Single mutations in a nanobody directed at a Thermaceae response regulator receiver protein

The site on this response regulator receiver protein from Thermaceae poses a mixed chemical problem. A helix presents small and aliphatic side chains interspersed with glutamates, and beside it runs a β-strand bearing a tryptophan. A binder must cover the nonpolar surface while finding partners for the carboxylates and backbone groups that it screens from water. All structures and binding effects described here are predicted by computation, not measured.

Target sequence: MVDATSPPILVVSPSPTLKAQLELLVEELGLRWVSFSQAQEGLEFLKEHTPAAIILDEGLNPDAFAIAGRLKMIKRLRDVPLVLLVSEQNERTTITAEVSRVDHLLPKPIDRRRLKSLLRSLAHPRSENPLVD

Starting nanobody (VHH) sequence: QVQLVESGGGVVQAGGSLRLSCAASGSTSNIYLIAWYRQAPGNVRRLVAAIDAGDGTANYEDSVRGRFTISRDNAENTVSLQMNSLKPEDTAIYYCNVRSPSPRGLVSYSSWGQGTQVTVSS

Folding the sequences together gives this model.
Amino acid sequence: MVDATSPPILVVSPSPTLKAQLELLVEELGLRWVSFSQAQEGLEFLKEHTPAAIILDEGLNPDAFAIAGRLKMIKRLRDVPLVLLVSEQNERTTITAEVSRVDHLLPKPIDRRRLKSLLRSLAHPRSENPLVD
Amino acid sequence: QVQLVESGGGVVQAGGSLRLSCAASGSTSNIYLIAWYRQAPGNVRRLVAAIDAGDGTANYEDSVRGRFTISRDNAENTVSLQMNSLKPEDTAIYYCNVRSPSPRGLVSYSSWGQGTQVTVSS
Repeated sequence: MVDATSPPILVVSPSPTLKAQLELLVEELGLRWVSFSQAQEGLEFLKEHTPAAIILDEGLNPDAFAIAGRLKMIKRLRDVPLVLLVSEQNERTTITAEVSRVDHLLPKPIDRRRLKSLLRSLAHPRSENPLVD
Repeated sequence: QVQLVESGGGVVQAGGSLRLSCAASGSTSNIYLIAWYRQAPGNVRRLVAAIDAGDGTANYEDSVRGRFTISRDNAENTVSLQMNSLKPEDTAIYYCNVRSPSPRGLVSYSSWGQGTQVTVSS
């Protein structure tokens, strides 16, 4: 059951199909979401609101890793889980994610089971059994 | 609140064409994303095509790219899925879906149609 007062999952991607896929997964979990196509829109939302988690698409302009790094410098947002979706998961993107303090680096195409498990654990950190997180 | 009514499903031979239509009514001015999904027996619901309601950008899943076209007629508040070169593996229930922000924009929600059956015989 989705609590109308629970903070939403923030999804930011320029891809209609990626957004549609992510939002269906979030909806299947009974979670709330808010979605934007452009980085600027997501940043405006974040000025006033703290989401339950942030999902960024590498395809954002400007550089999604740079955006993640900036968000993690803001005290209010530092502990908000941040997932970055990348076209290739390799040594370079792994190192860049570590420097940018990205909490979760996941490759495209999306592994539905892995993302669902991650989102479930992120949305219920204090009320869930630790073994399922 | 948005109501969706799908139409255009049916039985067609492989290689044939169908055009699905999705009529939207109610509070349609704030829709930001429109999509078609399909669900074959025993499978999960999967995306087919999506279109950005603002700038009209459309994308397709690889299995239908080049064969299916999603389009929107803003004057008629309808969304269509033109399906050409149909294959037996396209057999599924097809669902129309729209996504809208809440009035304050703090969350989003979706509305689903009832589904329309497409059956492609070999």

Each step makes one mutation in the parent, meaning the best design up to that point. Mutated positions always belong to the binder, and target residues are identified as such.

Step 1. L106R, in CDR3, is predicted to diminish binding sharply. The parent's leucine rests against target H49, whereas the arginine variant cannot be placed on the target with confidence. A long, charged side chain may be hard to accommodate here, although there are no reliable new contacts to support that reading. The parent is kept.

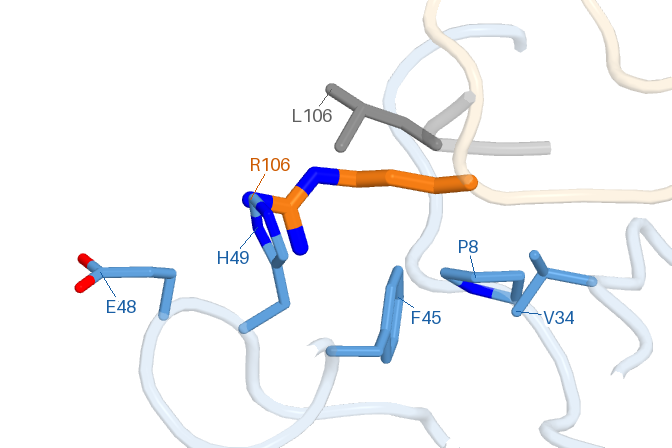
L106R superposed on the parent's pose, with the old side chain in gray, the new one in orange and target P8, V34, F45, E48 and H49 in blue. Only one of the repeated predictions is pictured each time, with dashes for its possible hydrogen bonds; the text follows the consensus of the predictions, so the two can differ.

Step 2. The CDR3 mutation S110H gives a large predicted loss. Serine hydrogen-bonds to target E27 and lies against target W33, between the helix and the strand. With histidine, the modelled complex becomes uncertain. An imidazole can also form hydrogen bonds, but it is probably too bulky to do so from the place occupied by a hydroxyl. Serine stays.

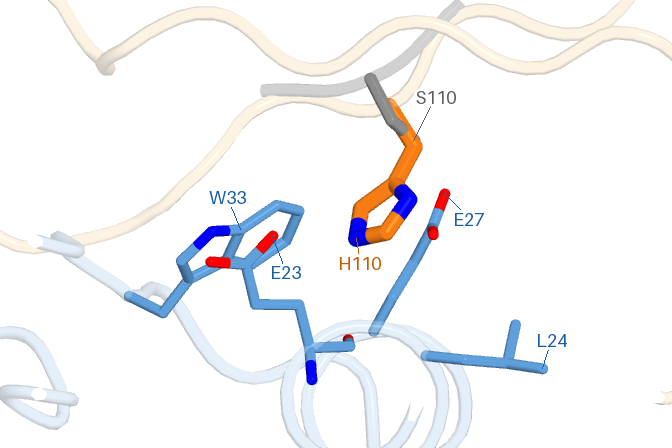
S110H overlaid on the parent's pose, with target E23, L24, E27 and W33.

Step 3. With G105Y, also in CDR3, the nanobody is expected to be a much weaker binder. The glycine only grazes target V34 and F45, and the variant has no dependable docking geometry. So little contact does not explain the loss. The loop may need a backbone conformation that favors glycine, or it may lack room for a ring. The mutation is dropped.

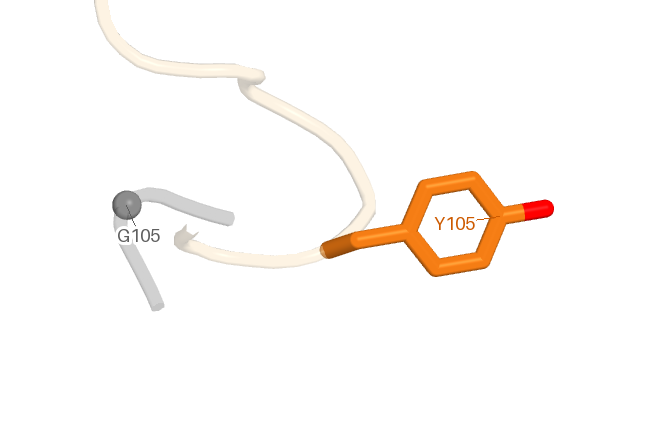
G105Y superposed on the parent's pose, with no target residue near enough to be drawn.

Step 4. V107R, further along CDR3, is expected to hurt considerably. Valine sits against target P8 and R32, and no convincing arrangement of the complex emerges once it is replaced. Exchanging a compact nonpolar group for a long cation beside a target arginine plausibly brings both crowding and repulsion. Valine is retained.

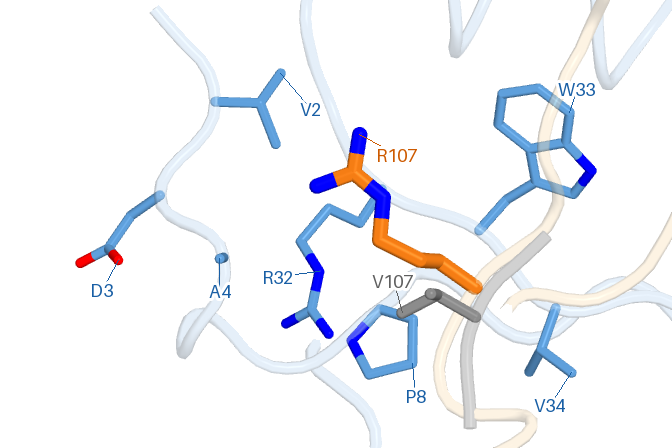
V107R overlaid on the parent's pose, with target V2, D3, A4, P8, R32, W33 and V34.

Step 5. The CDR3 variant L106I underperforms the parent in silico by a wide margin. Isoleucine leans on target H49 just as leucine does, so the contacts leave the result unexplained. The two residues are isomers that differ only in where they branch, a reminder that a conservative exchange need not be neutral. The parent is unchanged.

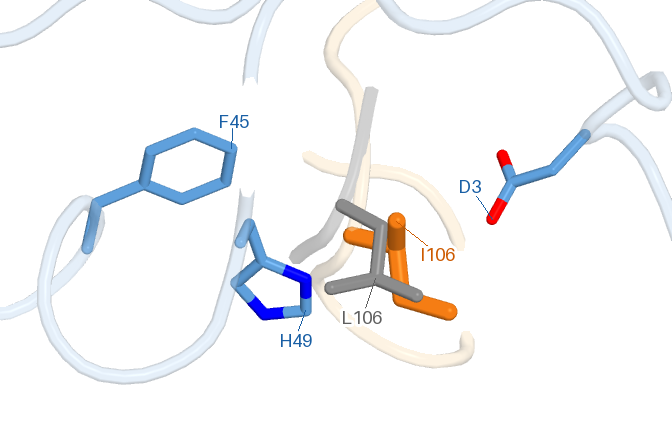
L106I with target D3, F45 and H49.

Step 6. Y32S, in CDR1, is predicted to diminish binding greatly. Tyrosine hydrogen-bonds to target E23 and W33 and also packs against target E23 and S35. The serine variant's position on the target is poorly defined. Serine keeps a hydroxyl, but it presumably lacks the reach to serve the same partners and has no ring to cover them. Tyrosine remains.

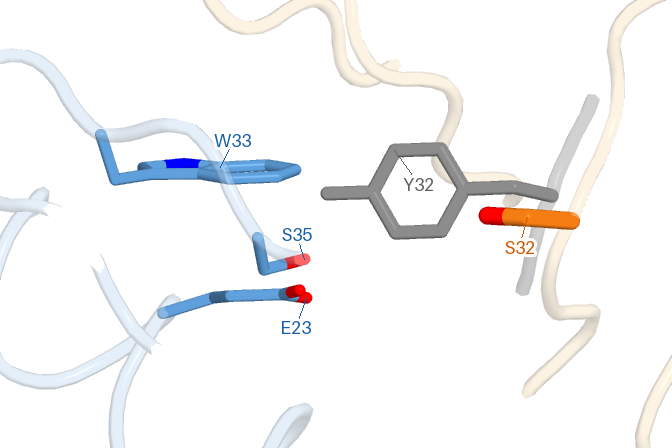
Y32S with target E23, W33 and S35.

Step 7. D52S, in CDR2, brings a steep predicted loss. The aspartate forms a hydrogen bond with target S37, in the loop that follows the strand, and the variant yields no trustworthy model of the complex. A shorter, neutral side chain is likely a poorer acceptor at this distance than a carboxylate. The mutation is not kept.

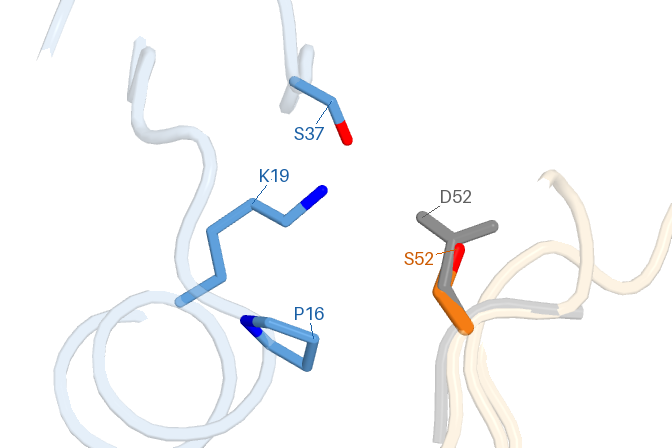
D52S superposed on the parent's pose, with target P16, K19 and S37.

Step 8. N59S, in CDR2, is predicted to boost binding. Asparagine simply rests on target T17, near the start of the helix. Serine preserves that contact and adds hydrogen bonds to both the backbone and the side chain of the same threonine. The shorter residue appears to put its polar group at a distance that suits these partners. The N59S design becomes the parent.

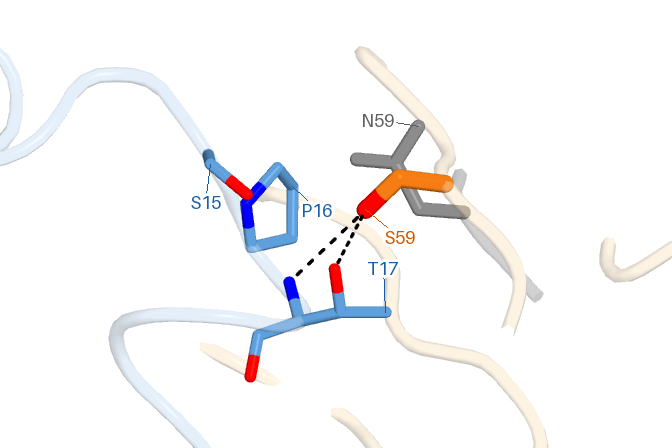
N59S with target S15, P16 and T17.

Step 9. S108G, in CDR3, is expected to hurt badly. The serine lies against target W33 and shares a backbone-to-backbone hydrogen bond with it, as paired β-strands do. The glycine variant has no well-defined binding mode. Glycine could in principle make the same bond, so the loss may reflect greater backbone flexibility or the missing side-chain packing. Serine is kept.

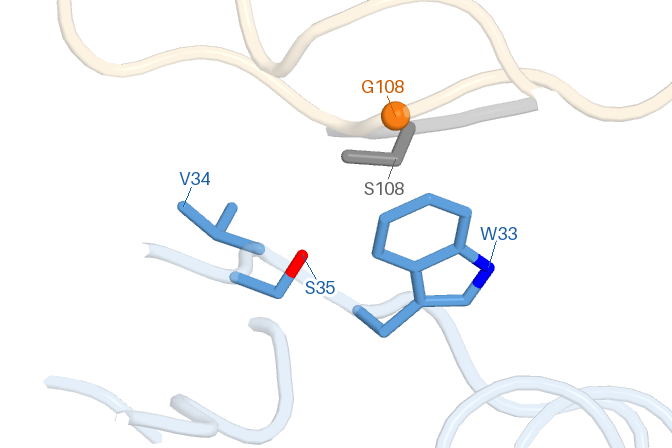
S108G with target W33, V34 and S35.

Step 10. The CDR1 mutation Y32R is expected to make a far weaker binder. Tyrosine's hydrogen bonds to target E23 and W33 disappear, and arginine merely brushes target S35, forming no salt bridge with the nearby glutamate. Elsewhere, binder D52 gains a salt bridge to target K19, while binder R99 gains one to target E27 and a contact with target W33. These additions apparently cannot make up for the tyrosine. Together with step 6, this suggests that the position needs a ring and a well-placed hydroxyl. The parent stands.

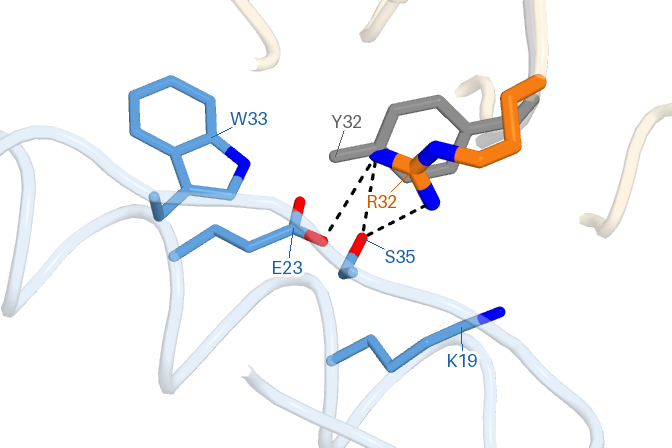
Y32R with target K19, E23, W33 and S35.

Step 11. R99Y, in CDR3, strongly underperforms in silico. In the parent, arginine forms a salt bridge with target E23, hydrogen-bonds to the backbone of target K19 and A20, and lies along target A20 and E23. The tyrosine variant cannot be reliably positioned. A neutral, rigid ring offers neither the charge nor the multiple donors of a guanidinium group, which probably accounts for the loss. Arginine stays.

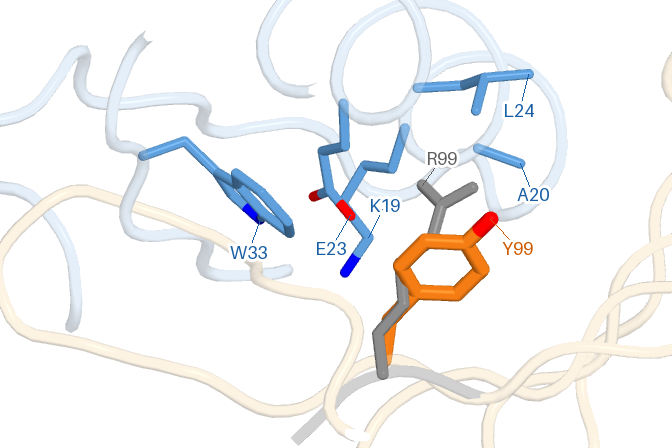
R99Y overlaid on the parent's pose, with target K19, A20, E23, L24 and W33.

Step 12. D52S, now made in a CDR2 that carries S59, is again predicted to diminish binding severely. Aspartate still hydrogen-bonds to target S37 in this parent, and serine again leaves the docking uncertain. The added bonds at binder position 59 do not seem to make the carboxylate dispensable. Aspartate is retained.

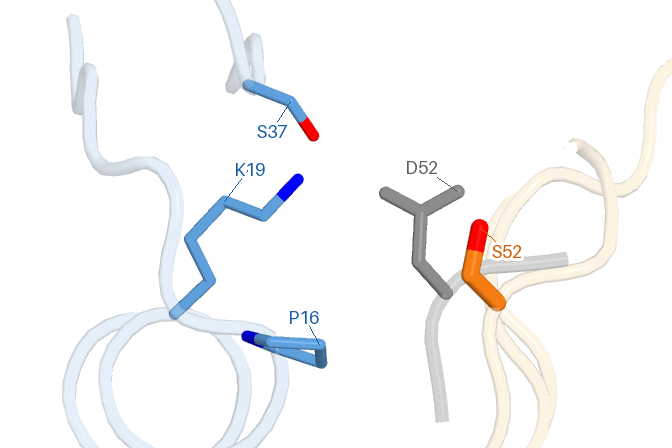
D52S with target P16, K19 and S37.

Step 13. V107G, in CDR3, produces a large predicted loss. The valine in this parent contacts target R32, and without its side chain no credible complex is obtained. Since arginine also fares poorly here, charge repulsion cannot be the whole explanation for this position. A β-branched residue may both fit the surface and favor an extended backbone next to binder S108. The mutation is discarded.

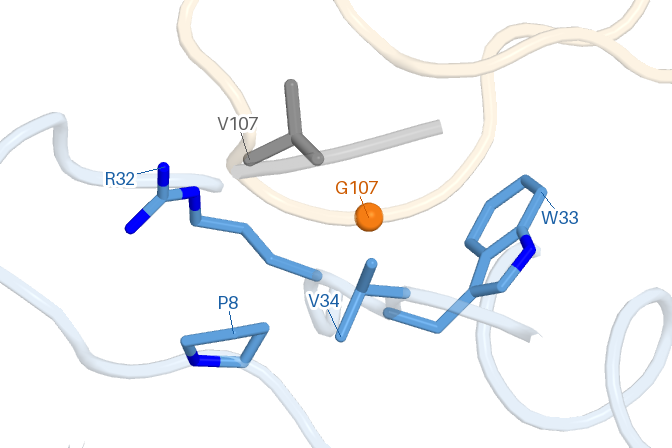
V107G superposed on the parent's pose, with target P8, R32, W33 and V34.

Step 14. L106T, in CDR3, is expected to help. Leucine's packing against target H49 gives way to glancing contacts with target P8, V34, F45 and H49. Meanwhile, binder Y32 gains packing against target K19, and binder Y37 against target A20. The benefit may therefore be indirect, with a smaller, more polar residue letting the nanobody settle onto the helix. β-Branching alone cannot explain it, because isoleucine shares that feature. L106T joins N59S in the parent.

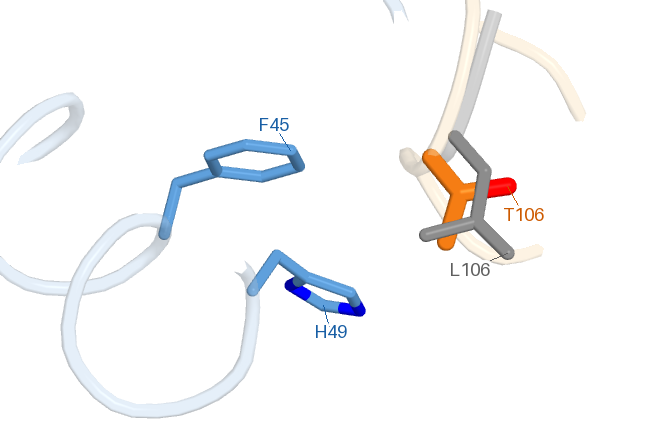
L106T with target F45 and H49.

Step 15. The CDR3 variant P101N outperforms its parent in silico. Proline makes no consistent contact with the target, whereas asparagine hydrogen-bonds to the backbone of target S35. Proline has no hydrogen-bond donor, so the exchange plausibly lets the loop engage more of the strand. Releasing the ring's constraint on the backbone may also contribute. P101N is carried forward with N59S and L106T.

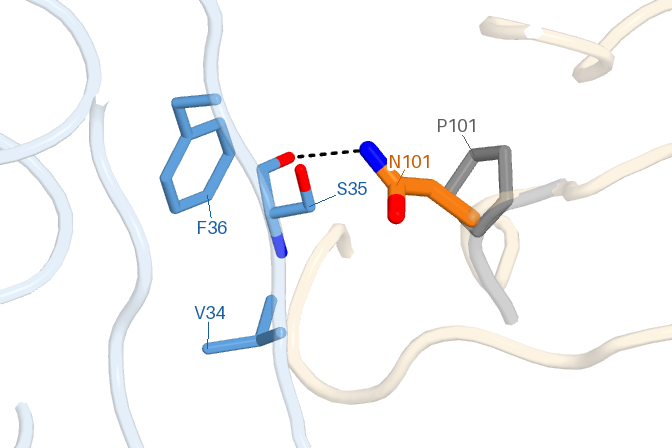
P101N with target V34, S35 and F36.

Step 16. With L33Y, in CDR1, the design is expected to be a much weaker binder. Leucine fits against target P16, K19 and A20 on the helix face, and the tyrosine variant's placement is unresolved. A longer, rigid side chain with a polar tip probably cannot fit where the two proteins approach so closely. Leucine is kept.

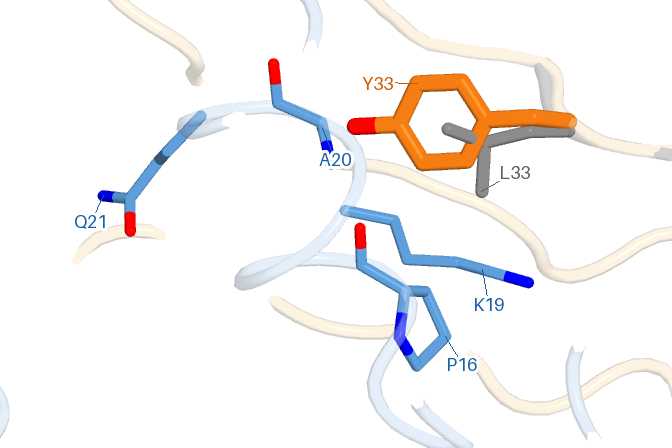
L33Y overlaid on the parent's pose, with target P16, K19, A20 and Q21.

The best design overall is that of step 15, which carries N59S, L106T and P101N. It is expected to be a much stronger binder than the starting nanobody, and its interface is modelled with confidence.

Final sequence: QVQLVESGGGVVQAGGSLRLSCAASGSTSNIYLIAWYRQAPGNVRRLVAAIDAGDGTASYEDSVRGRFTISRDNAENTVSLQMNSLKPEDTAIYYCNVRSNSPRGTVSYSSWGQGTQVTVSS

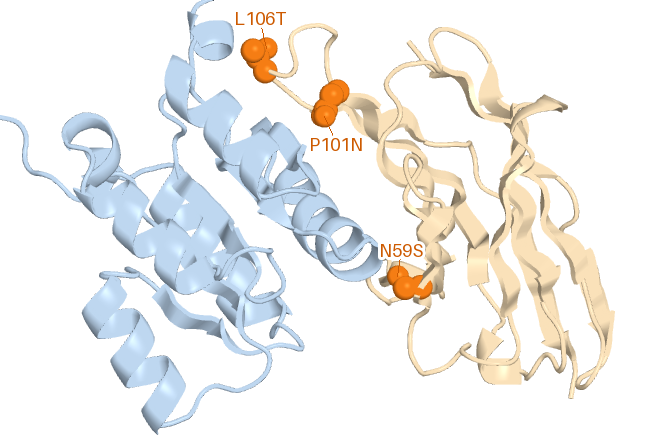
The whole final complex, with the target in pale blue, the binder in pale orange and the side chains introduced by N59S, P101N and L106T as orange spheres.

The predictions favor a binder that engages the target's helix and strand together. On the helix, they favor an aliphatic leucine at binder position 33, a small hydroxyl at 59 for target T17, an arginine at 99 for target E23 and the adjacent backbone, and a serine at 110 for target E27. A tyrosine at binder position 32 links the helix to the strand through target E23 and W33. Binder framework residues Y37, L47, E61 and W112 also contact the helix in the model, although no step tests them.

Along the strand, the preferred binder residues are serine at 108 and asparagine at 101, both hydrogen-bonded to the target backbone, with aspartate at 52 reaching target S37 just beyond. In the rest of CDR3, threonine is favored at 106 over leucine, isoleucine or arginine. Glycine at 105 and valine at 107 are best retained, perhaps for loop shape, since neither is a prominent contact in the final model. The predictions argue against adding bulk at binder positions 33, 105, 107 and 110, putting glycine at 107 or 108, and giving up the polar interactions of Y32, D52 or R99. The predicted gains against this target come from small, neutral polar side chains placed around those existing anchors.